Our story began with a phenylalanine on a β-strand, sharing a surface with two methionines, a valine and an isoleucine, with polar residues around them. That surface belonged to our target, a DUF3862 domain-containing protein from Lacticaseibacillus pantheris.

Here was the target sequence: MKTDRKNDITLDAYNKITTSTSYDDVNKQLGEPNSINESVFSGTTTLIAVYMNKDMTQFATITFTNNAVSSKTETNLK

And here was the starting binder, a nanobody of 125 residues: QVQLVESGGGSVQAGGSLRLSCAASGTTSNIVNLGWFRQAPGKEREGVAALLVSLGSTYYADSVKGRFTVSLDNAKNTVYLQMNSLKPEDTALYYCAAIQRSASDPYSHRANIYWGQGTQVTVSA

Predicted starting complex, target first:
Amino acid sequence: MKTDRKNDITLDAYNKITTSTSYDDVNKQLGEPNSINESVFSGTTTLIAVYMNKDMTQFATITFTNNAVSSKTETNLK
Amino acid sequence: QVQLVESGGGSVQAGGSLRLSCAASGTTSNIVNLGWFRQAPGKEREGVAALLVSLGSTYYADSVKGRFTVSLDNAKNTVYLQMNSLKPEDTALYYCAAIQRSASDPYSHRANIYWGQGTQVTVSA
């Protein structure tokens, strides 16, 4: 997947993402993710989106269950 | 802690190919990201390609998309960079790097970046 997102995400922007926020609303706040991985199992959709900053050492991973943020992690955001 | 050793650099004419290897040893658990970076003389180091270990997803700088491929051989603990259609502007010292969370603090969101020593790639016109 790409690293050509228009703006890097910050730790502050990441921290403002709350549980149950929809995929579209997260992307309004953070921009489009660099990659997504989707699976559907027994009617449950899990979508994992990765937001990779241009330096490739800073990124966030946000997991959505049925279109709602269910977990998030970050590495080295500033 | 992980230790990284790059190999496979060398000189090649424009249009050629090279495959870089990065062997990981020591403690390889808790690696989050493996990547390739490069630095040309007088320029800042830039990210070239990265692989997010948990998902297997890959990321590339715009300047190398379609020409370079990063991959991981888990059995050998080795990450590769296949470089095709090389151009003179690809000339640089290429580094492998690993982002690894501390085993003693697995709940920390901070991770250390460990660098190899680099391998030179020179592409002549």

Every structure and outcome I'll describe came from computer modelling, and none was checked at the bench. Numbers run sequentially along each chain, without an antibody numbering scheme.

The phenylalanine, target Phe59, initially met the binder's Val32 and Asn33 from CDR1 and Leu52 from CDR2. CDR2 also covered the target's Ile48, Val50 and Met52, while CDR3 reached its Thr57, Glu74 and Thr75. A script chose the replacements, each time editing the best design so far, which I'll call the baseline.

## Trial 1: Two positions in CDR3

A111Y with I113L left computed binding about where it was. Binder Ala111 had only grazed the target's Thr75 and Asn76; tyrosine rested against both and hydrogen-bonded to Asn76. Meanwhile, leucine at 113 gave up most of isoleucine's contact with target Thr57. Perhaps gain and loss cancelled. The starting design remained the baseline.

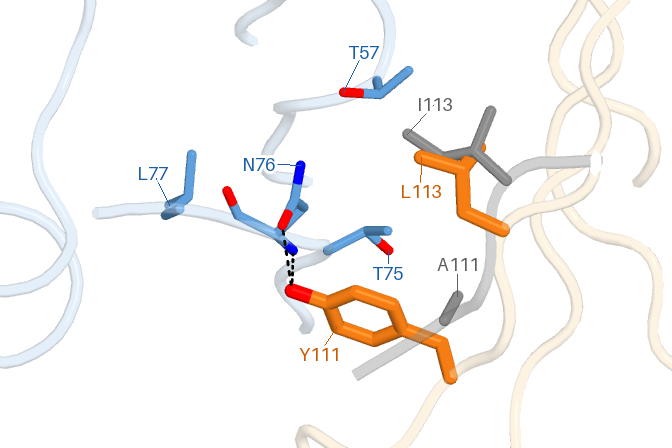
A111Y and I113L near target Thr57, Thr75 and Asn76, with old side chains in gray, new ones in orange and target residues in blue. Each close-up shows one of several predicted models, with close polar atoms joined by dashes; the text goes by what most predictions agree on, which may be fewer bonds.

## Trial 2: Leucine at 111

On its own, A111L ranked level with the baseline and was not kept. The longer side chain settled against target Thr75, but binder His109 stopped packing against target Glu74, so the design seemed to trade one contact for another.

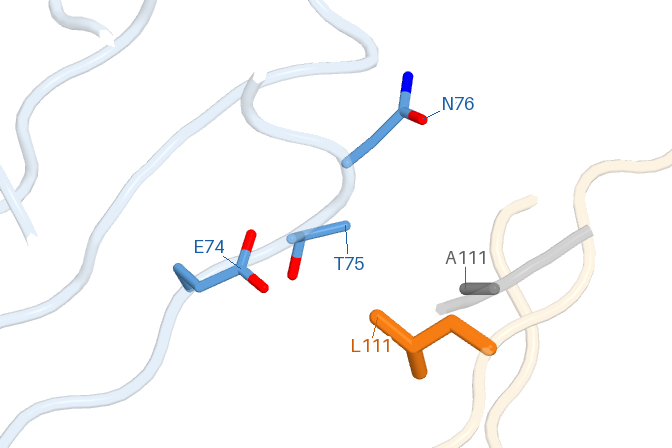
A111L beside target Glu74, Thr75 and Asn76.

## Trial 3: Neighbours in CDR2

Together, T58E and Y59W were predicted to weaken binding and were dropped. Binder Thr58 had no consistent partner, but binder Tyr59 had lain across the target's Asn34, Ser35, Val50 and Met52, hydrogen-bonding to Ser35. The variant could not be placed reliably, so I can't tell you whether the added charge or the larger ring mattered.

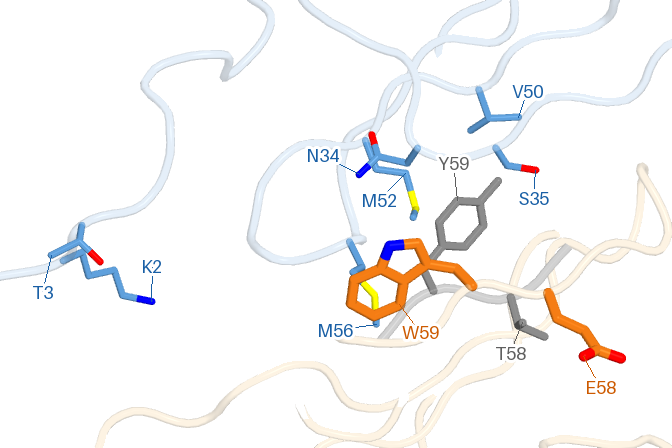
T58E and Y59W with target Asn34, Ser35, Val50 and Met52.

## Trial 4: Positions 99 and 111

I99L with A111G made no clear difference to the ranking, and the baseline stood. At binder position 99, leucine kept isoleucine's contact with target Thr75 and exchanged target Thr57 for Phe59. The glycine only brushed target Asn76. Binder Arg110 also gained a salt bridge to target Glu74, without a net predicted benefit.

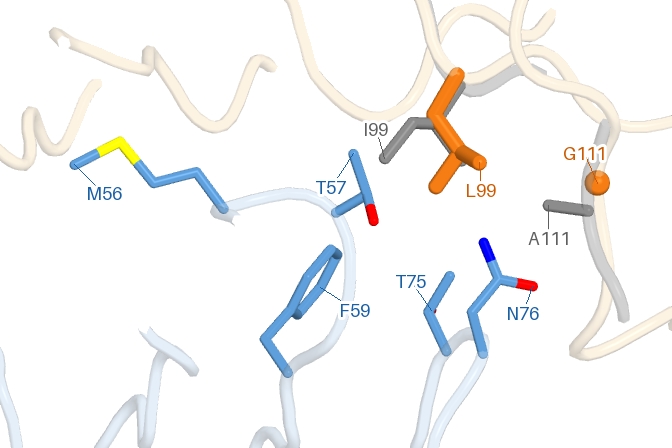
I99L and A111G among target Thr57, Phe59, Thr75 and Asn76.

## Trial 5: Threonine at 32

With V32T, computed binding went down, so valine stayed. Binder Val32 had rested on target Phe59, and the variant's position on the target was uncertain. Threonine has nearly valine's shape, with a hydroxyl in place of a methyl, which suggested that polarity was unwelcome beside that ring.

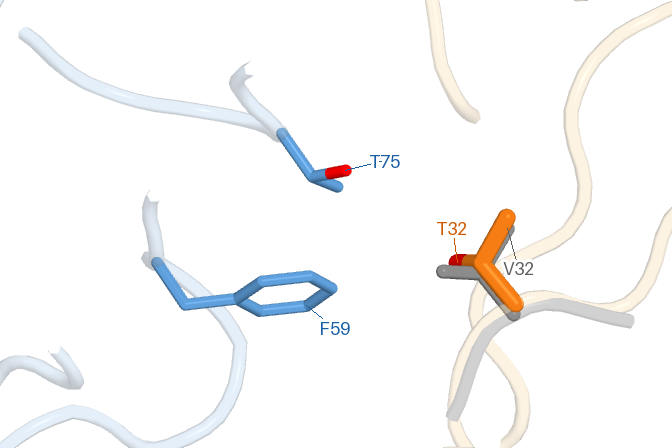
V32T next to target Phe59 and Thr75.

## Trial 6: Aspartate at 32

V32D was predicted to destabilize the complex and was discarded. Again there was no dependable arrangement to inspect. Putting a carboxylate where valine had met target Phe59 would plausibly strip water from a charge and offer it little in return.

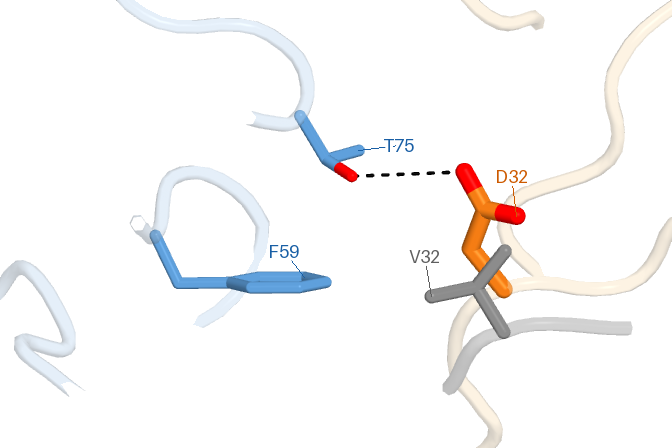
V32D next to target Phe59 and Thr75.

## Trial 7: Methionine at 33

N33M was predicted to strengthen binding greatly, and it became the baseline. Binder Asn33 had touched target Phe59 and hydrogen-bonded to the backbone of target Met56. Methionine kept the ring contact and gave up the bond, while binder Leu52 gained packing against target Met52. A flexible, nonpolar side chain probably suited this greasy patch well enough to outweigh a lost hydrogen bond.

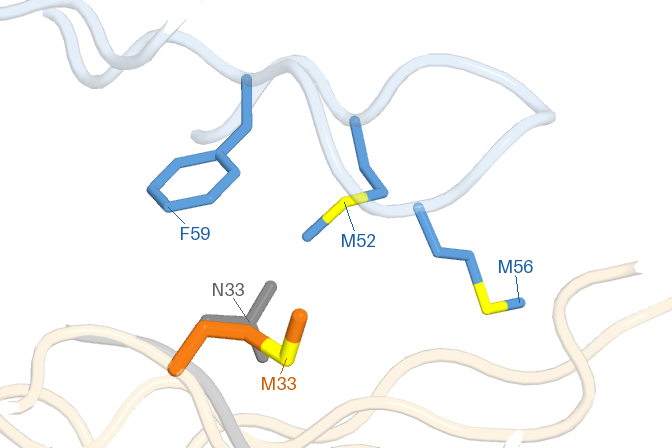
N33M among target Met52, Met56 and Phe59.

## Trial 8: Methionine at 59

Y59M ranked lower than the new baseline, and tyrosine was retained. Methionine still reached the target's Asn34, Val50 and Met52, but lost both packing and the hydrogen bond at its Ser35. Binder Leu52 also left target Met52. New hydrogen bonds from binder Ser57 to target Asn37, and from binder His109 to target Glu74, apparently did not compensate.

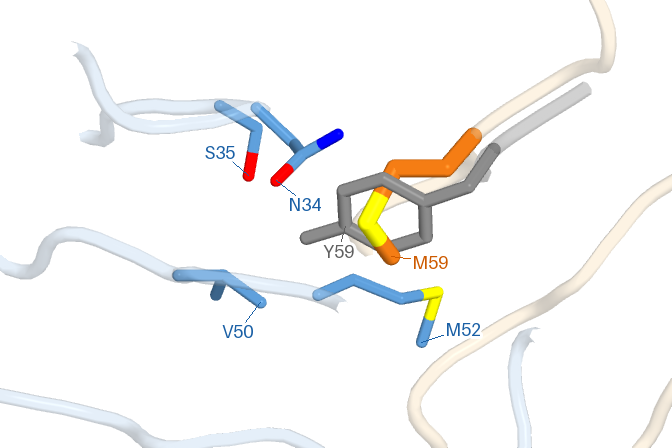
Y59M against target Asn34, Ser35, Val50 and Met52.

## Trial 9: Positions 55 and 59

After L55I and Y59N, computed binding was essentially unchanged, as was the baseline. At binder position 55, packing against target Ile48 faded to a light touch. Asparagine at 59 kept the target's Asn34 and Met52 but lost its Ser35 and Val50, while binder Ala50 picked up target Met52. These contacts did not readily explain the tie, which cautioned against treating the hydrogen bond to target Ser35 as indispensable.

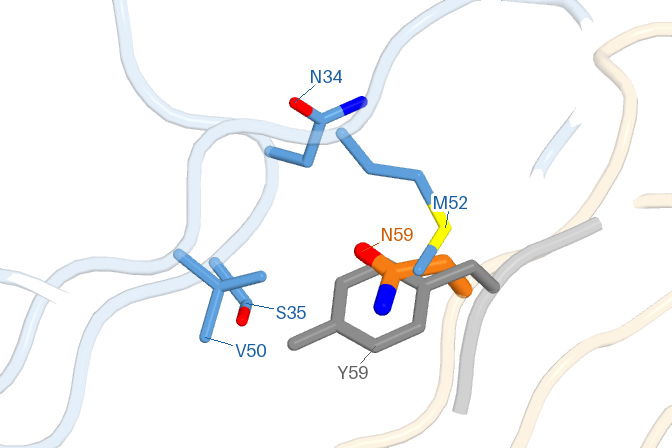
Y59N against target Asn34, Ser35, Val50 and Met52.

## Trial 10: Two leucines

Combining I99L and A111L was predicted to improve binding, and both entered the baseline. Binder Leu99 held on to target Thr57 and added target Phe59. Binder Leu111 kept a backbone hydrogen bond to target Asn76 and added packing against target Thr75. Elsewhere, binder Val32 gained contact with target Phe59 as binder Met33 lost it. Binder His109 formed a backbone hydrogen bond with target Asn76, and binder Arg101 lost its bond to target Thr75.

Notice that each replacement had appeared in a neutral trial before N33M. The benefit may have needed the pair, the methionine, or both.

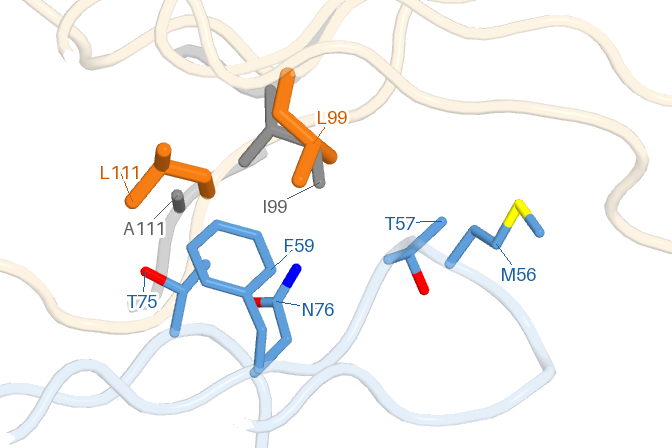
I99L and A111L among target Thr57, Phe59, Thr75 and Asn76.

## Trial 11: Lysine at 109

H109K ranked about the same, so histidine stayed. Lysine preserved the packing against target Glu74 and the backbone pairing with target Asn76, but lacked histidine's hydrogen bond to the Glu74 backbone. You might have expected a salt bridge from lysine to that glutamate, but none appeared.

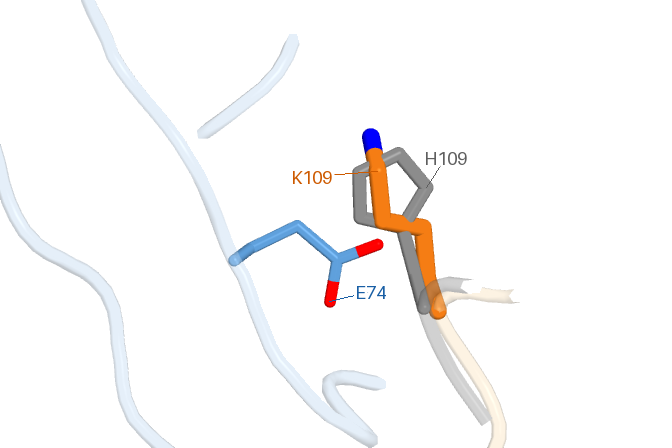
H109K beside target Glu74.

## Trial 12: Positions 50 and 57

The pair A50S and S57Y was predicted to impair binding and was set aside. Serine at binder position 50 touched target Met56, as alanine had. Binder Ser57 had skimmed target Ser35, whereas tyrosine spread over the target's Ser35, Asn37 and Val50. However, binder Leu55 came away from target Ile48. That loss, or a hydroxyl placed beside methionine, could have been the cost.

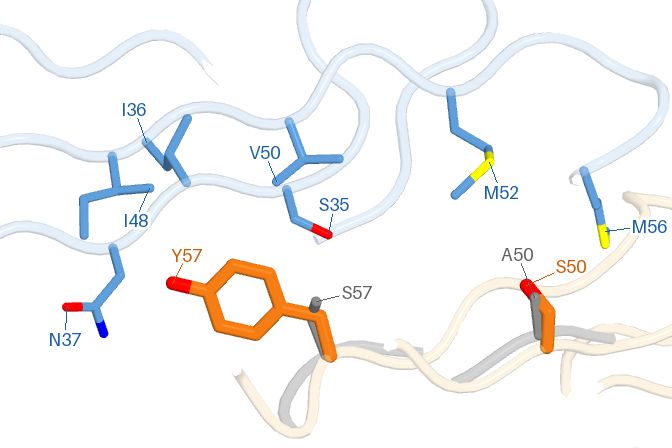
A50S and S57Y with target Ser35, Asn37, Ile48, Val50 and Met56.

## Trial 13: Two prolines

With A103P and N112P, computed binding went up, and this design became the baseline. Neither binder position made lasting contact with the target before or after, so contacts offered no explanation. Proline restricts the backbone, and one or both may have helped hold CDR3 in a suitable shape.

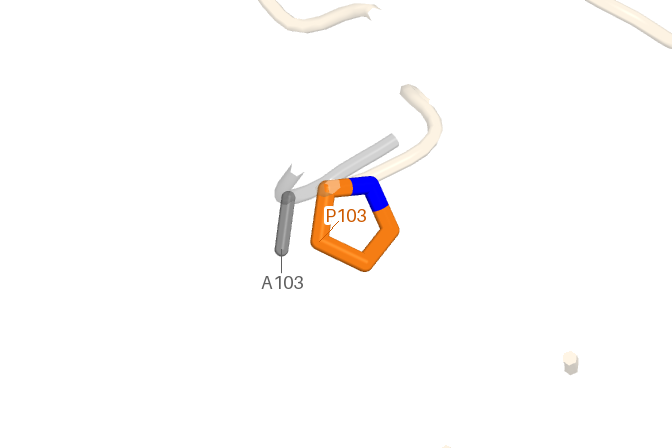
A103P, with no target residue near enough to be drawn.

## Trial 14: Positions 59 and 110

The design carrying Y59L and R110S ranked lower and went no further. Leucine kept tyrosine's packing partners but not its hydrogen bond to target Ser35. Binder Arg110 had formed a salt bridge with target Glu74, leaned on target Asn76 and hydrogen-bonded to the backbone of target Leu77; serine scarcely reached Asn76. Both replacements removed polar interactions, and either could have been responsible.

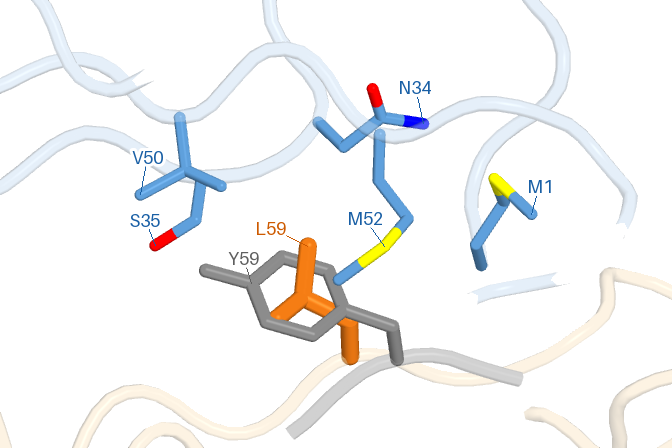
Y59L against target Asn34, Ser35, Val50 and Met52.

## Trial 15: Positions 32 and 111

V32L and L111S sent computed binding sharply down, and neither was kept. Leucine at binder position 32 lost valine's hold on target Phe59 and merely grazed target Thr75. Serine at 111 retained the backbone bond to target Asn76 but lost the packing against target Thr75. Binder Arg110 lost its salt bridge too, and binder Met33 left target Thr57. With two loops disturbed, I couldn't single out either replacement.

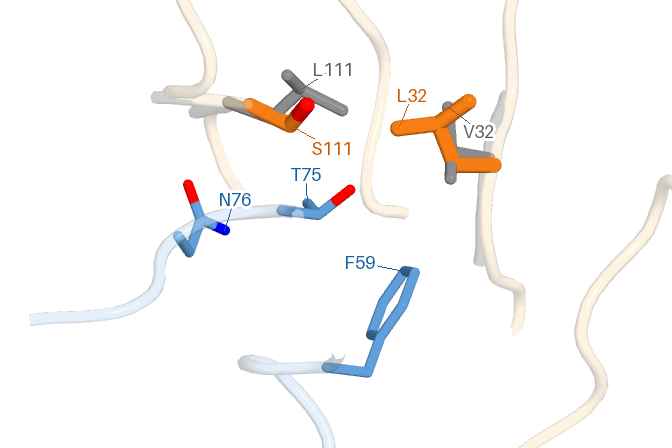
V32L and L111S near target Phe59, Thr75 and Asn76.

## Trial 16: Tyrosine at 99

L99Y was predicted to destabilize the complex severely, so leucine remained. Tyrosine still touched target Thr57 and added a hydrogen bond to the backbone of target Met56, but lost target Phe59. Binder Met33 shifted from the target's Thr57 to its Met52 and Phe59, while binder Ala50 and Leu52 lost target Met56 and Met52, respectively. The bulky ring probably disrupted a cluster that had accommodated isoleucine or leucine.

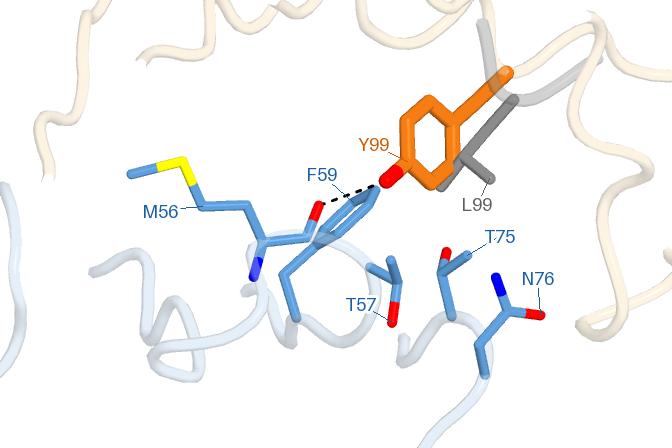
L99Y among target Met56, Thr57 and Phe59.

## Trial 17: Positions 55 and 57

L55N with S57K ranked far lower, leaving the baseline in place. Binder Leu55 had covered target Ile48, and binder Ser57 had lightly touched target Ser35. The modelling found no trustworthy placement for the variant. Losing a nonpolar partner for that isoleucine was one plausible cause, and adding a long, charged side chain was another.

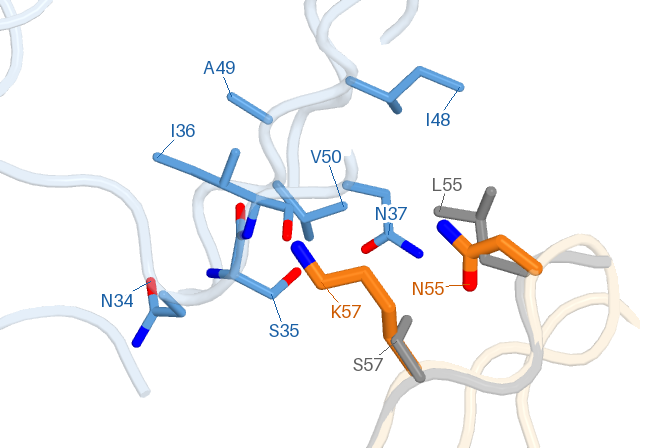
L55N and S57K, laid onto the earlier design's pose, near target Ser35, Asn37, Ile48 and Val50.

## Trial 18: Positions 33 and 109

M33K and H109R were predicted to weaken binding greatly and were rejected. Lysine traded methionine's contact with target Thr57 for packing against target Met56 and a hydrogen bond to its backbone. Binder Phe37 lost target Met56, and binder Leu99 lost target Phe59. Arginine at 109 made the same contacts as lysine had in the neutral H109K trial. That pointed to the charge at binder position 33, though M33K was never tried alone.

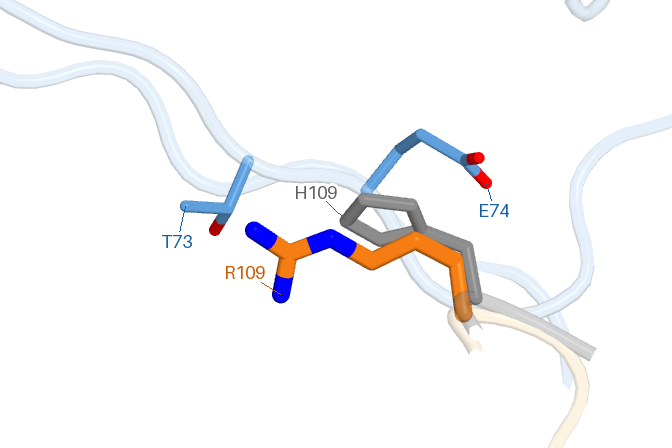
H109R beside target Thr73 and Glu74.

## What the predictions favored

The best design came from trial 13. It carried N33M, I99L, A103P, A111L and N112P, ranked far higher than the start, and had a confidently predicted interface.

Its sequence was: QVQLVESGGGSVQAGGSLRLSCAASGTTSNIVMLGWFRQAPGKEREGVAALLVSLGSTYYADSVKGRFTVSLDNAKNTVYLQMNSLKPEDTALYYCAALQRSPSDPYSHRLPIYWGQGTQVTVSA

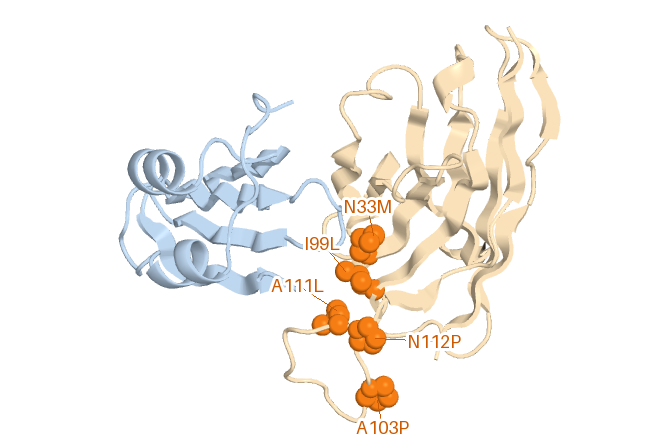
The whole final complex, with the target in pale blue, the binder in pale orange and side chains that differ from the start as orange spheres.

So what did this target want? The predictions favored nonpolar cover for its Phe59, Met56 and Thr57, supplied by the binder's Val32, Met33 and Leu99 alongside Phe37, Ala50 and Leu52. Methionine at 33 was the only gain traced to a single replacement. Further along, they favored keeping binder Leu55 against target Ile48 and binder Tyr59 across the target's Asn34, Ser35, Val50 and Met52, although isoleucine and asparagine were tolerated there as a pair.

Along the target's stretch from Glu74 to Leu77, the favored binder offered backbone hydrogen bonds from positions 109 and 111, a salt bridge from Arg110 and packing from Leu111, with the prolines possibly steadying the loop. The things to avoid in the binder, by these predictions, were polar side chains at 32, tyrosine at 99, methionine at 59 and probably a charge at 33. Around target Phe59, preserving nonpolar packing appeared to be worth more than adding a hydrogen bond.